# Fitting a minibinder to a STAS domain

A tyrosine on a loop of the target, a STAS domain-containing protein, offers a broad aromatic ring at one end of a mostly helical site. The starting design is a helical minibinder of 80 residues.

Target: MVKTSRKTQRLAIQDDMTIYNAPEQKTRLLTALSGCDELELDLSQISDMDTAGFQLLVLAKREAIRAGKALNVVEHSKAVTDLLDLYNMASYFGDPVVIPAREQENRRNKPAA

Starting binder: PSEEEMEKLERFAIGLQLEVADIFAKSPEAKELIEEFKEELKKMSREQVKEFYEMSVKIAFNLEKYLKLLKEFLKKVKNQ

In silico complex, binder last:
């Protein structure tokens, strides 16, 4: 049996992830996932993320699981961390979250950020 | 964005909400509700889409509250 090597790809998202670019970001995420066995997302450069952006991450993670692949967020920005914390879903993406107490007061999501 | 562009974006975003809800919904009743909402969404006016989107973004990750919103909004739209 010939065994192919697992392909790990790193994708750094350079733009925001919001309703305003969600269709383009969905295509970008799914295309990157289709080309690898493990996708490492670097979200450290994202300055703004809203509910639509977050839901894209959920869908991409589920598509990876469906396809027998891995998707992990390996770097976060504050904007991303704040949203993951607000929705109590940081562990869903494989990363621990350390949350300063005063950041919890900014937990509401703004729809048109 | 123009009103037309915003409507397309909001319809796309509601689609994402419904896909996520379907992932976590476990009962046939919840899945039926989600499918019914998808069909009714196609018929909604610009104002109805905007109204639903604005209400939904605040609760999109609480499945119980989201499903309740779907049901209540469907009743509202079908009574018009």
């Amino acid at each position: 049996m010939v065994k192919t090597s697992r392909k790990t790809q790193r994708l750094a998202i350079q733009d925001d992830m919001t309703i305003y670019n969600a269709p383009e970001q969905k295509t970008r995420l799914l295309t990157a996932l289709s080309g690898c066995d493990e996708l490492e997302l670097d979200l450290s450069q994202i300055s703004d993320m809203d509910t639509a952006g977050f839901q894209l991450l959920v869908l991409a993670k589920r598509e990876a699981i469906r396809a027998g692949k891995a998707l992990n967020v390996v770097e976060h920005s504050k904007a991303v961390t704040d949203l993951l914390d607000l929705y109590n879903m940081a562990s869903y993406f494989g990363d621990p979250v350390v949350i300063p107490a005063r950041e919890q007061e900014n937990r509401r999501n703004k729809p048109a950020a | 964005p123009s009103e037309e562009e915003m409507e397309k974006l909001e319809r796309f975003a509601i689609g994402l909400q419904l896909e996520v809800a379907d992932i976590f919904a476990k009962s046939p009743e919840a899945k039926e509700l989600i499918e019914e909402f998808k069909e009714e969404l196609k018929k909604m006016s610009r104002e109805q889409v905007k109204e639903f989107y604005e209400m939904s973004v605040k609760i999109a990750f609480n499945l119980e509250k989201y499903l309740k919103l779907l049901k209540e909004f469907l009743k509202k739209v079908k009574n018009q």

Every structure and effect on binding here comes from computation, not experiment. All changes are to the binder, and each variant is compared with the baseline, the best design so far.

## Leu9 to Lys, Glu10 to Asp, Val20 to Leu, Ile23 to Met

Problem: Is predicted binding increased, decreased or unchanged by these changes?

Solution: Greatly decreased. In the baseline's first helix, Leu9 rests on the target's Ile19, Tyr20 and Pro23, Val20 on its Gln55, Val58 and Leu59, and Ile23 on its Arg62, while Glu10 only grazes the target. The variant has no reliable placement. Putting a charge in Leu9's hydrophobic setting may contribute, but no change is isolated.

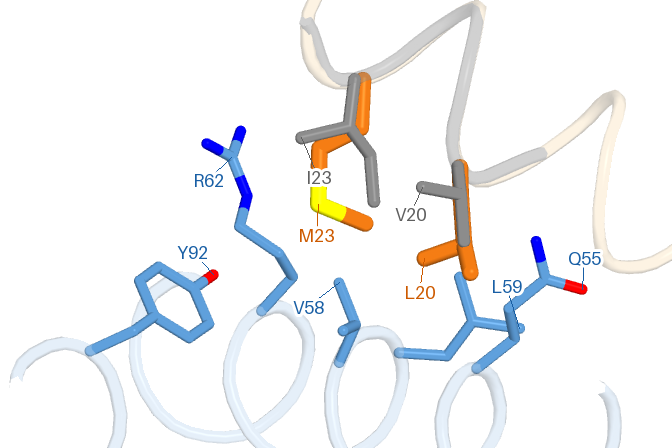
Val20 to Leu and Ile23 to Met are overlaid on the earlier pose near the target's Gln55, Val58, Leu59 and Arg62, with old side chains gray, new ones orange and target residues blue. Each close-up shows one of several predicted models, with close polar atoms joined by dashes; some don't hold up in repeat predictions, and the text doesn't count them.

## Val57 to Thr

Problem: Is this variant a stronger or weaker binder in the prediction?

Solution: Stronger, and it becomes the baseline. Val57, in the third helix, brushes the target's Thr51 and Tyr87; threonine brushes only Thr51. A similarly sized side chain with a hydroxyl may suit that polar neighbor, though the contacts do not explain the gain.

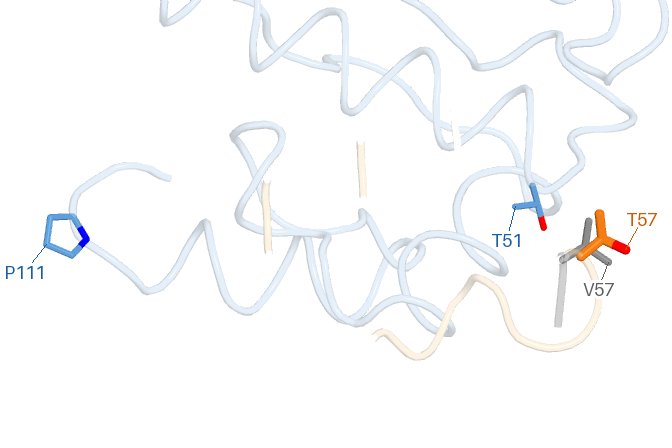
Val57 to Thr is shown with the target's Thr51 and Pro111.

## Glu5 to Lys, Ala13 to Thr, Glu54 to Arg, Ala60 to Ser

Problem: Does this variant retain less predicted affinity than the baseline?

Solution: Yes, far less. Neither glutamate has a steady target contact, whereas Ala13 sits against the target's Ile19 and Ala60 skims its Thr51, Gln55 and Tyr87. The variant cannot be positioned with confidence. The enlarged alanines, the two charge reversals, or both could be responsible.

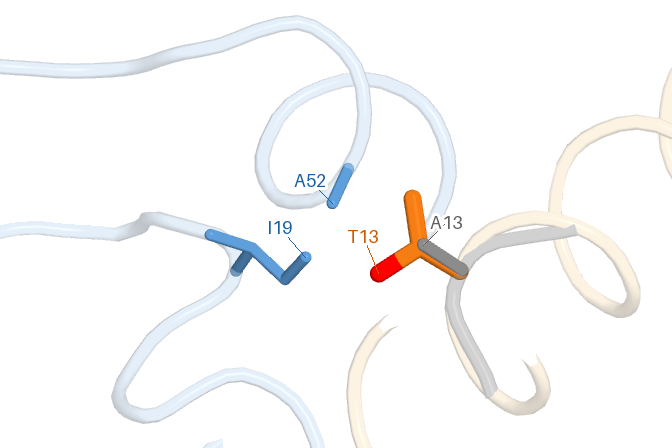
Ala13 to Thr is overlaid on the earlier pose beside the target's Ile19 and Ala52.

## Ala13 to Gly, Ile59 to Tyr

Problem: Suppose both changes are present. Is the design predicted to become a poorer binder?

Solution: No, a better one, and both are carried forward. Ala13 presses on the target's Ile19, while glycine only grazes Ile19 and Gln55. Binder position 59 has no lasting target contact with either side chain. Losing a methyl group might let the first helix settle more comfortably, but the credit cannot be divided.

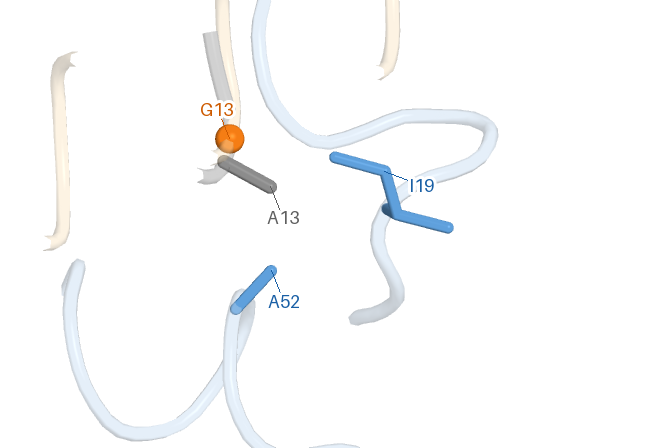
Ala13 to Gly is shown with the target's Ile19 and Ala52.

## Pro1 to Met

Problem: Could you tell me whether this variant gains or loses predicted affinity?

Solution: It loses a great deal. Pro1, at the binder's tip, lies against the target's Tyr20. Methionine makes no steady contact, and the binder's Met6 loses Tyr20 too. Proline's rigid ring often stacks well on aromatic rings and may hold this whole end in place.

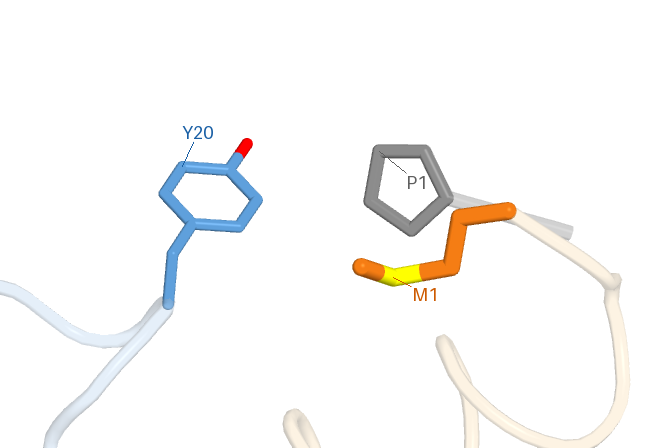
Pro1 to Met is shown with the target's Tyr20.

## Phe24 to Arg, Tyr53 to Phe

Problem: How is the effect on predicted binding classified: increased, decreased or unchanged?

Solution: Sharply decreased. Phe24, in the first helix, covers the target's Val58; arginine instead lies against the target's Arg62, bringing two positive charges together. Binder position 53 keeps its contact with the target's Ile19. Repulsion and lost hydrophobic packing are the likelier causes, though the missing hydroxyl is not tested alone.

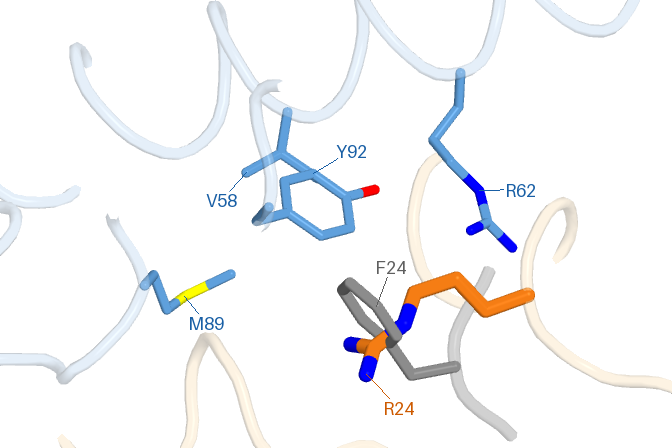
Phe24 to Arg is shown with the target's Val58, Arg62, Met89 and Tyr92.

## Phe12 to Trp

Problem: Is this variant modelled as stronger or weaker than the baseline?

Solution: Weaker. Both rings reach the target's Ala22, Pro23 and Lys26 from the first helix. Farther along, the binder's Leu16 picks up the target's Gln55, while its Val20 loses the target's Val58. The larger ring may nudge the helix out of its fit.

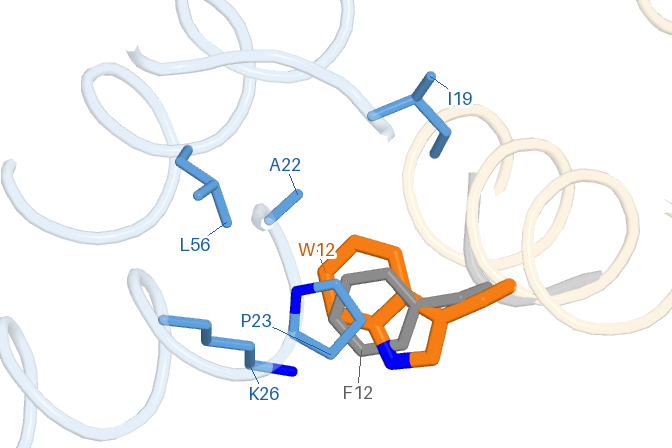
Phe12 to Trp is shown with the target's Ala22, Pro23 and Lys26.

## Met6 to Ile, Gly13 to Pro, Leu16 to Ala, Ala60 to Val

Problem: Is this variant expected to retain less affinity?

Solution: Yes, much less. In the baseline, Met6 meets the target's Tyr20, Gly13 skims its Ile19 and Gln55, Leu16 lies on its Ala52 and Leu56, and Ala60 on its Thr51. No dependable pose emerges for the variant. Proline tends to break helices and alanine lacks leucine's reach, so several causes are plausible.

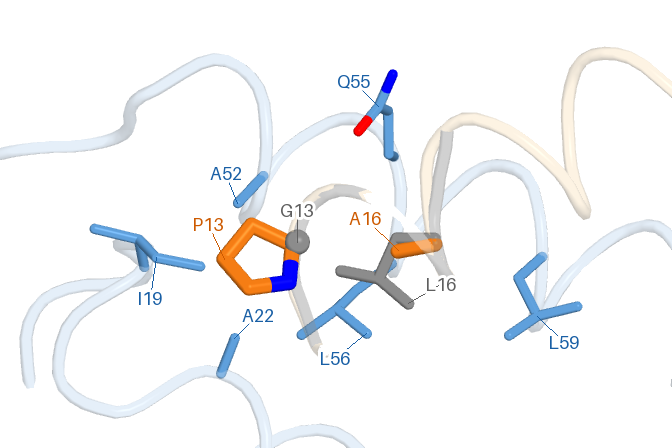
Leu16 to Ala and Gly13 to Pro are overlaid on the earlier pose near the target's Ile19, Ala52, Gln55 and Leu56.

## Met6 to Leu, Phe12 to Met

Problem: With this pair present, would the binder be poorer in the prediction?

Solution: Yes, far poorer. Leucine gives up Met6's contact with the target's Tyr20. Methionine at binder position 12 keeps the target's Ala22 and Pro23 but misses Lys26. Both replacements are hydrophobic, which suggests that reach and shape matter too.

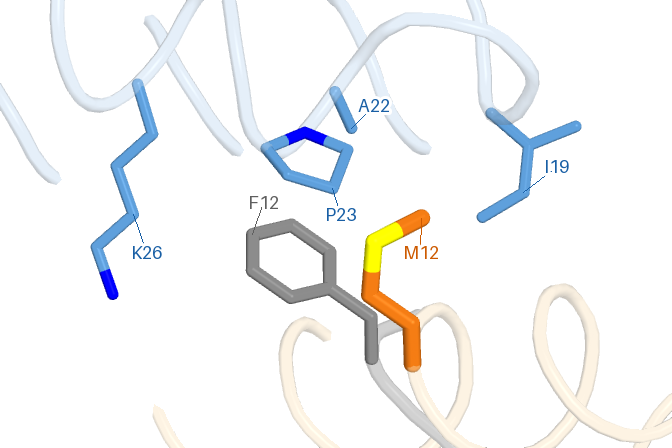
Phe12 to Met is shown with the target's Ala22, Pro23 and Lys26.

## Leu9 to Asp, Phe12 to Asp

Problem: Does this variant gain or lose computed affinity?

Solution: It loses heavily. Leu9 and Phe12 together cover the target's Tyr20, Ala22, Pro23 and Lys26, and with aspartates the pose becomes uncertain. Short, charged side chains are costly to bury, probably more than the nearby lysine can offset.

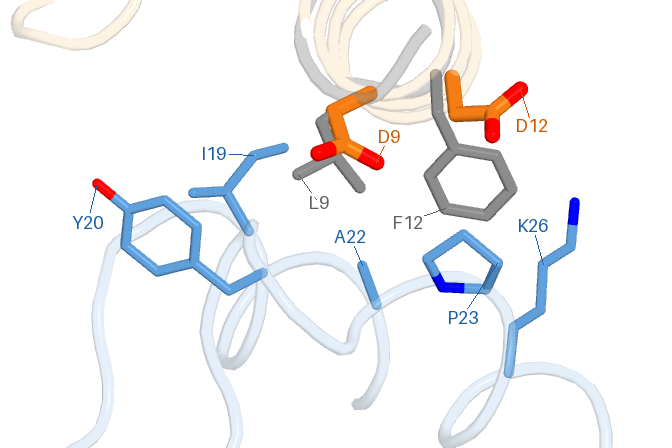
Leu9 to Asp and Phe12 to Asp are shown with the target's Tyr20, Ala22, Pro23 and Lys26.

## Leu16 to Val, Tyr53 to Gly

Problem: Do these changes increase, decrease or preserve predicted binding?

Solution: They decrease it greatly. Valine keeps the target's Leu56 but trades its Ala52 for Gln55, and glycine abandons its Ile19. The binder's Glu19 gains a salt bridge with the target's Lys26, apparently too little compensation. Both new residues also favor helices less than those they replace.

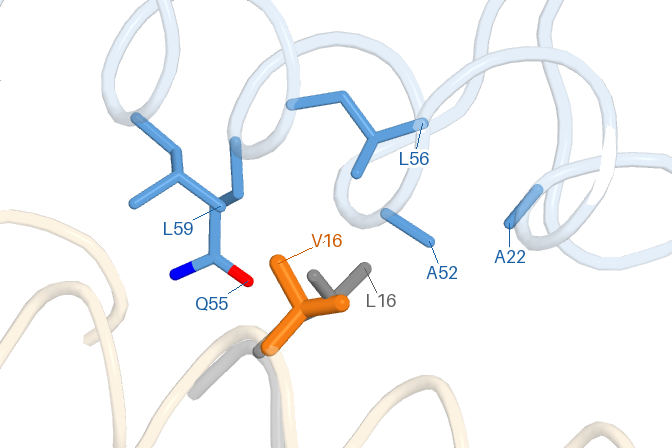
Leu16 to Val is shown with the target's Ala52, Gln55 and Leu56.

## Gly15 to Asn, Gln48 to Asp, Ser56 to Gly, Val77 to Ile

Problem: Is the predicted result a stronger or weaker binder?

Solution: Stronger, and all four changes join the baseline. None of these helical positions touches the target steadily, before or after. However, the binder's Thr57 now settles on the target's Thr51, and its Ala60 on the target's Tyr87. The benefit seems indirect, perhaps a shift in helix packing, and cannot be assigned to one change.

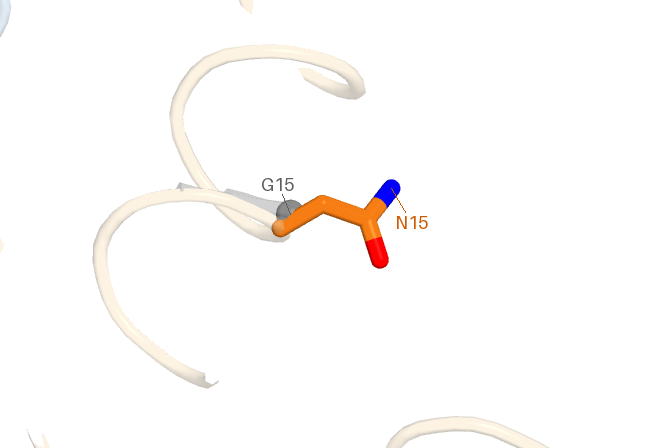
Gly15 to Asn is shown with no target residue close enough to draw.

## Gly13 to Asp, Ala60 to Gly

Problem: Does this variant hold less modelled affinity than the baseline?

Solution: Yes, far less. Aspartate adds packing on the target's Ile19 and Ala52 and a hydrogen bond to its Gln55, which the binder's Gln17 also engages. Yet glycine at position 60 barely reaches the target's Tyr87, the binder's Tyr53 loses Ile19, and its Phe61 loses Gln55 and Val58. The new polar contacts seem not to repay the lost packing.

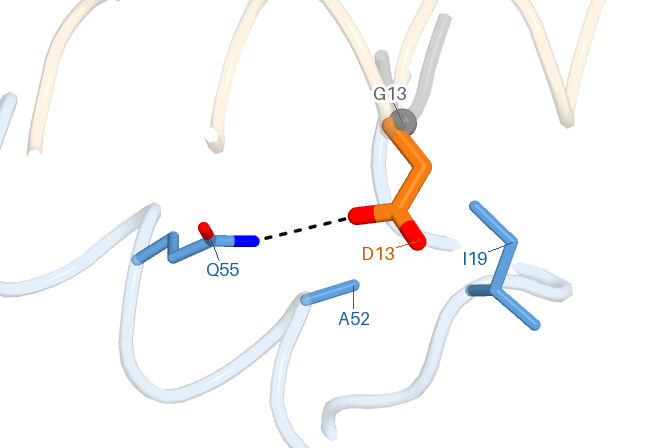
Gly13 to Asp is shown with the target's Ile19, Ala52 and Gln55.

## Glu19 to Ile

Problem: Suppose this change is made. Is a poorer binder expected?

Solution: No, one about as good, and the baseline stays. Glu19, in the first helix, leans on the target's Leu59, which isoleucine only brushes. Its salt bridge to the target's Lys26, seen in the starting design, is absent from this baseline, so there may be little to lose.

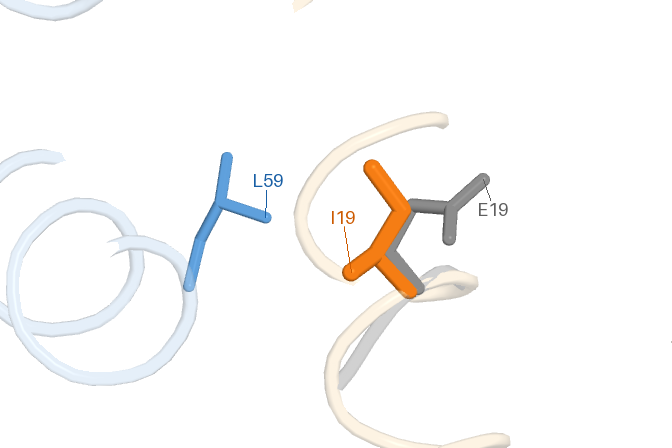
Glu19 to Ile is shown with the target's Leu59.

## Phe12 to Leu, Val20 to Gln, Ile23 to Glu, Tyr53 to Val

Problem: Would you say this variant gains or loses predicted affinity?

Solution: It loses by a wide margin. All four original side chains press against the target, and the variant finds no trustworthy pose. Glutamate could in principle pair with the target's Arg62, but shrinking two aromatics and putting a polar group against its Val58 and Leu59 may outweigh that.

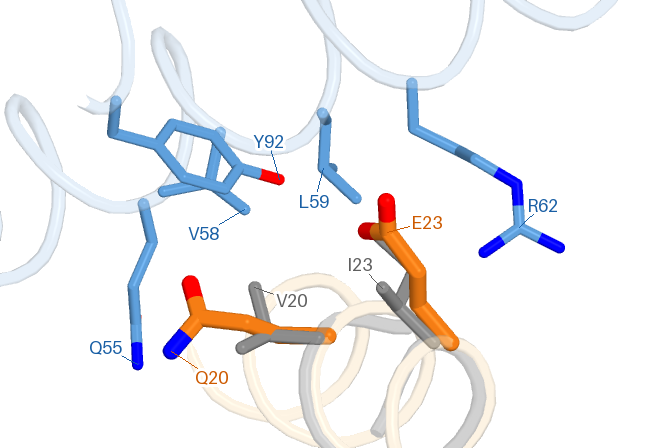
Val20 to Gln and Ile23 to Glu are overlaid on the earlier pose near the target's Gln55, Val58, Leu59 and Arg62.

## Ala60 to Pro

Problem: Is predicted binding increased, decreased or unchanged?

Solution: Greatly decreased. Ala60, in the loop after the third helix, rests on the target's Tyr87; proline keeps that contact and adds Thr51. The contacts do not explain the loss, although proline's constrained backbone may strain the loop.

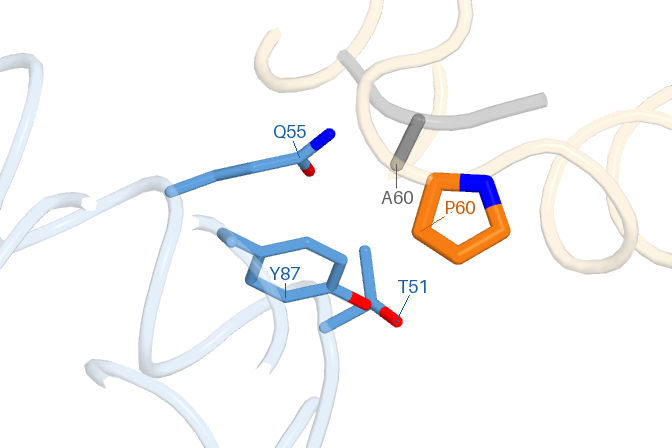
Ala60 to Pro is shown with the target's Thr51, Gln55 and Tyr87.

## What the predictions favor

The best design combines Ala13 to Gly, Gly15 to Asn, Gln48 to Asp, Ser56 to Gly, Val57 to Thr, Ile59 to Tyr and Val77 to Ile. It is predicted to bind far better than the starting design, with a confidently modelled interface.

Final binder: PSEEEMEKLERFGINLQLEVADIFAKSPEAKELIEEFKEELKKMSREDVKEFYEMGTKYAFNLEKYLKLLKEFLKKIKNQ

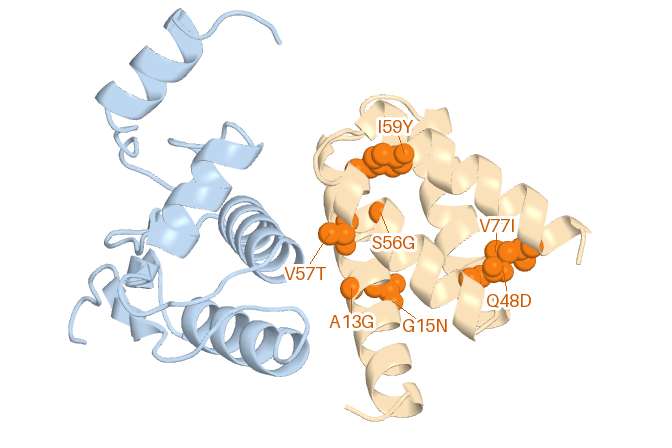
The final complex has the target in pale blue and the binder in pale orange, with side chains that differ from the start as orange spheres.

The predictions favor a well-fitted, largely hydrophobic face. The binder's Pro1, Met6 and Leu9 gather around the target's Tyr20, and Phe12, preferred over tryptophan, covers its Ala22, Pro23 and Lys26. Aliphatic Leu16, Val20 and Ile23, with aromatic Phe24, follow the target helix from Ala52 to Arg62. The binder's Tyr53 covers the target's Ile19, and Phe61 spans its Phe54, Gln55, Val58, Tyr87 and Met89.

Small residues appear to suit the remaining binder positions: glycine at 13, threonine at 57 and alanine at 60. Position 19 tolerates glutamate or isoleucine. Although much of the evidence comes from combined changes, it argues against charges on the hydrophobic face, a positive side chain beside the target's Arg62, trimming the large packing residues, and proline at binder position 60.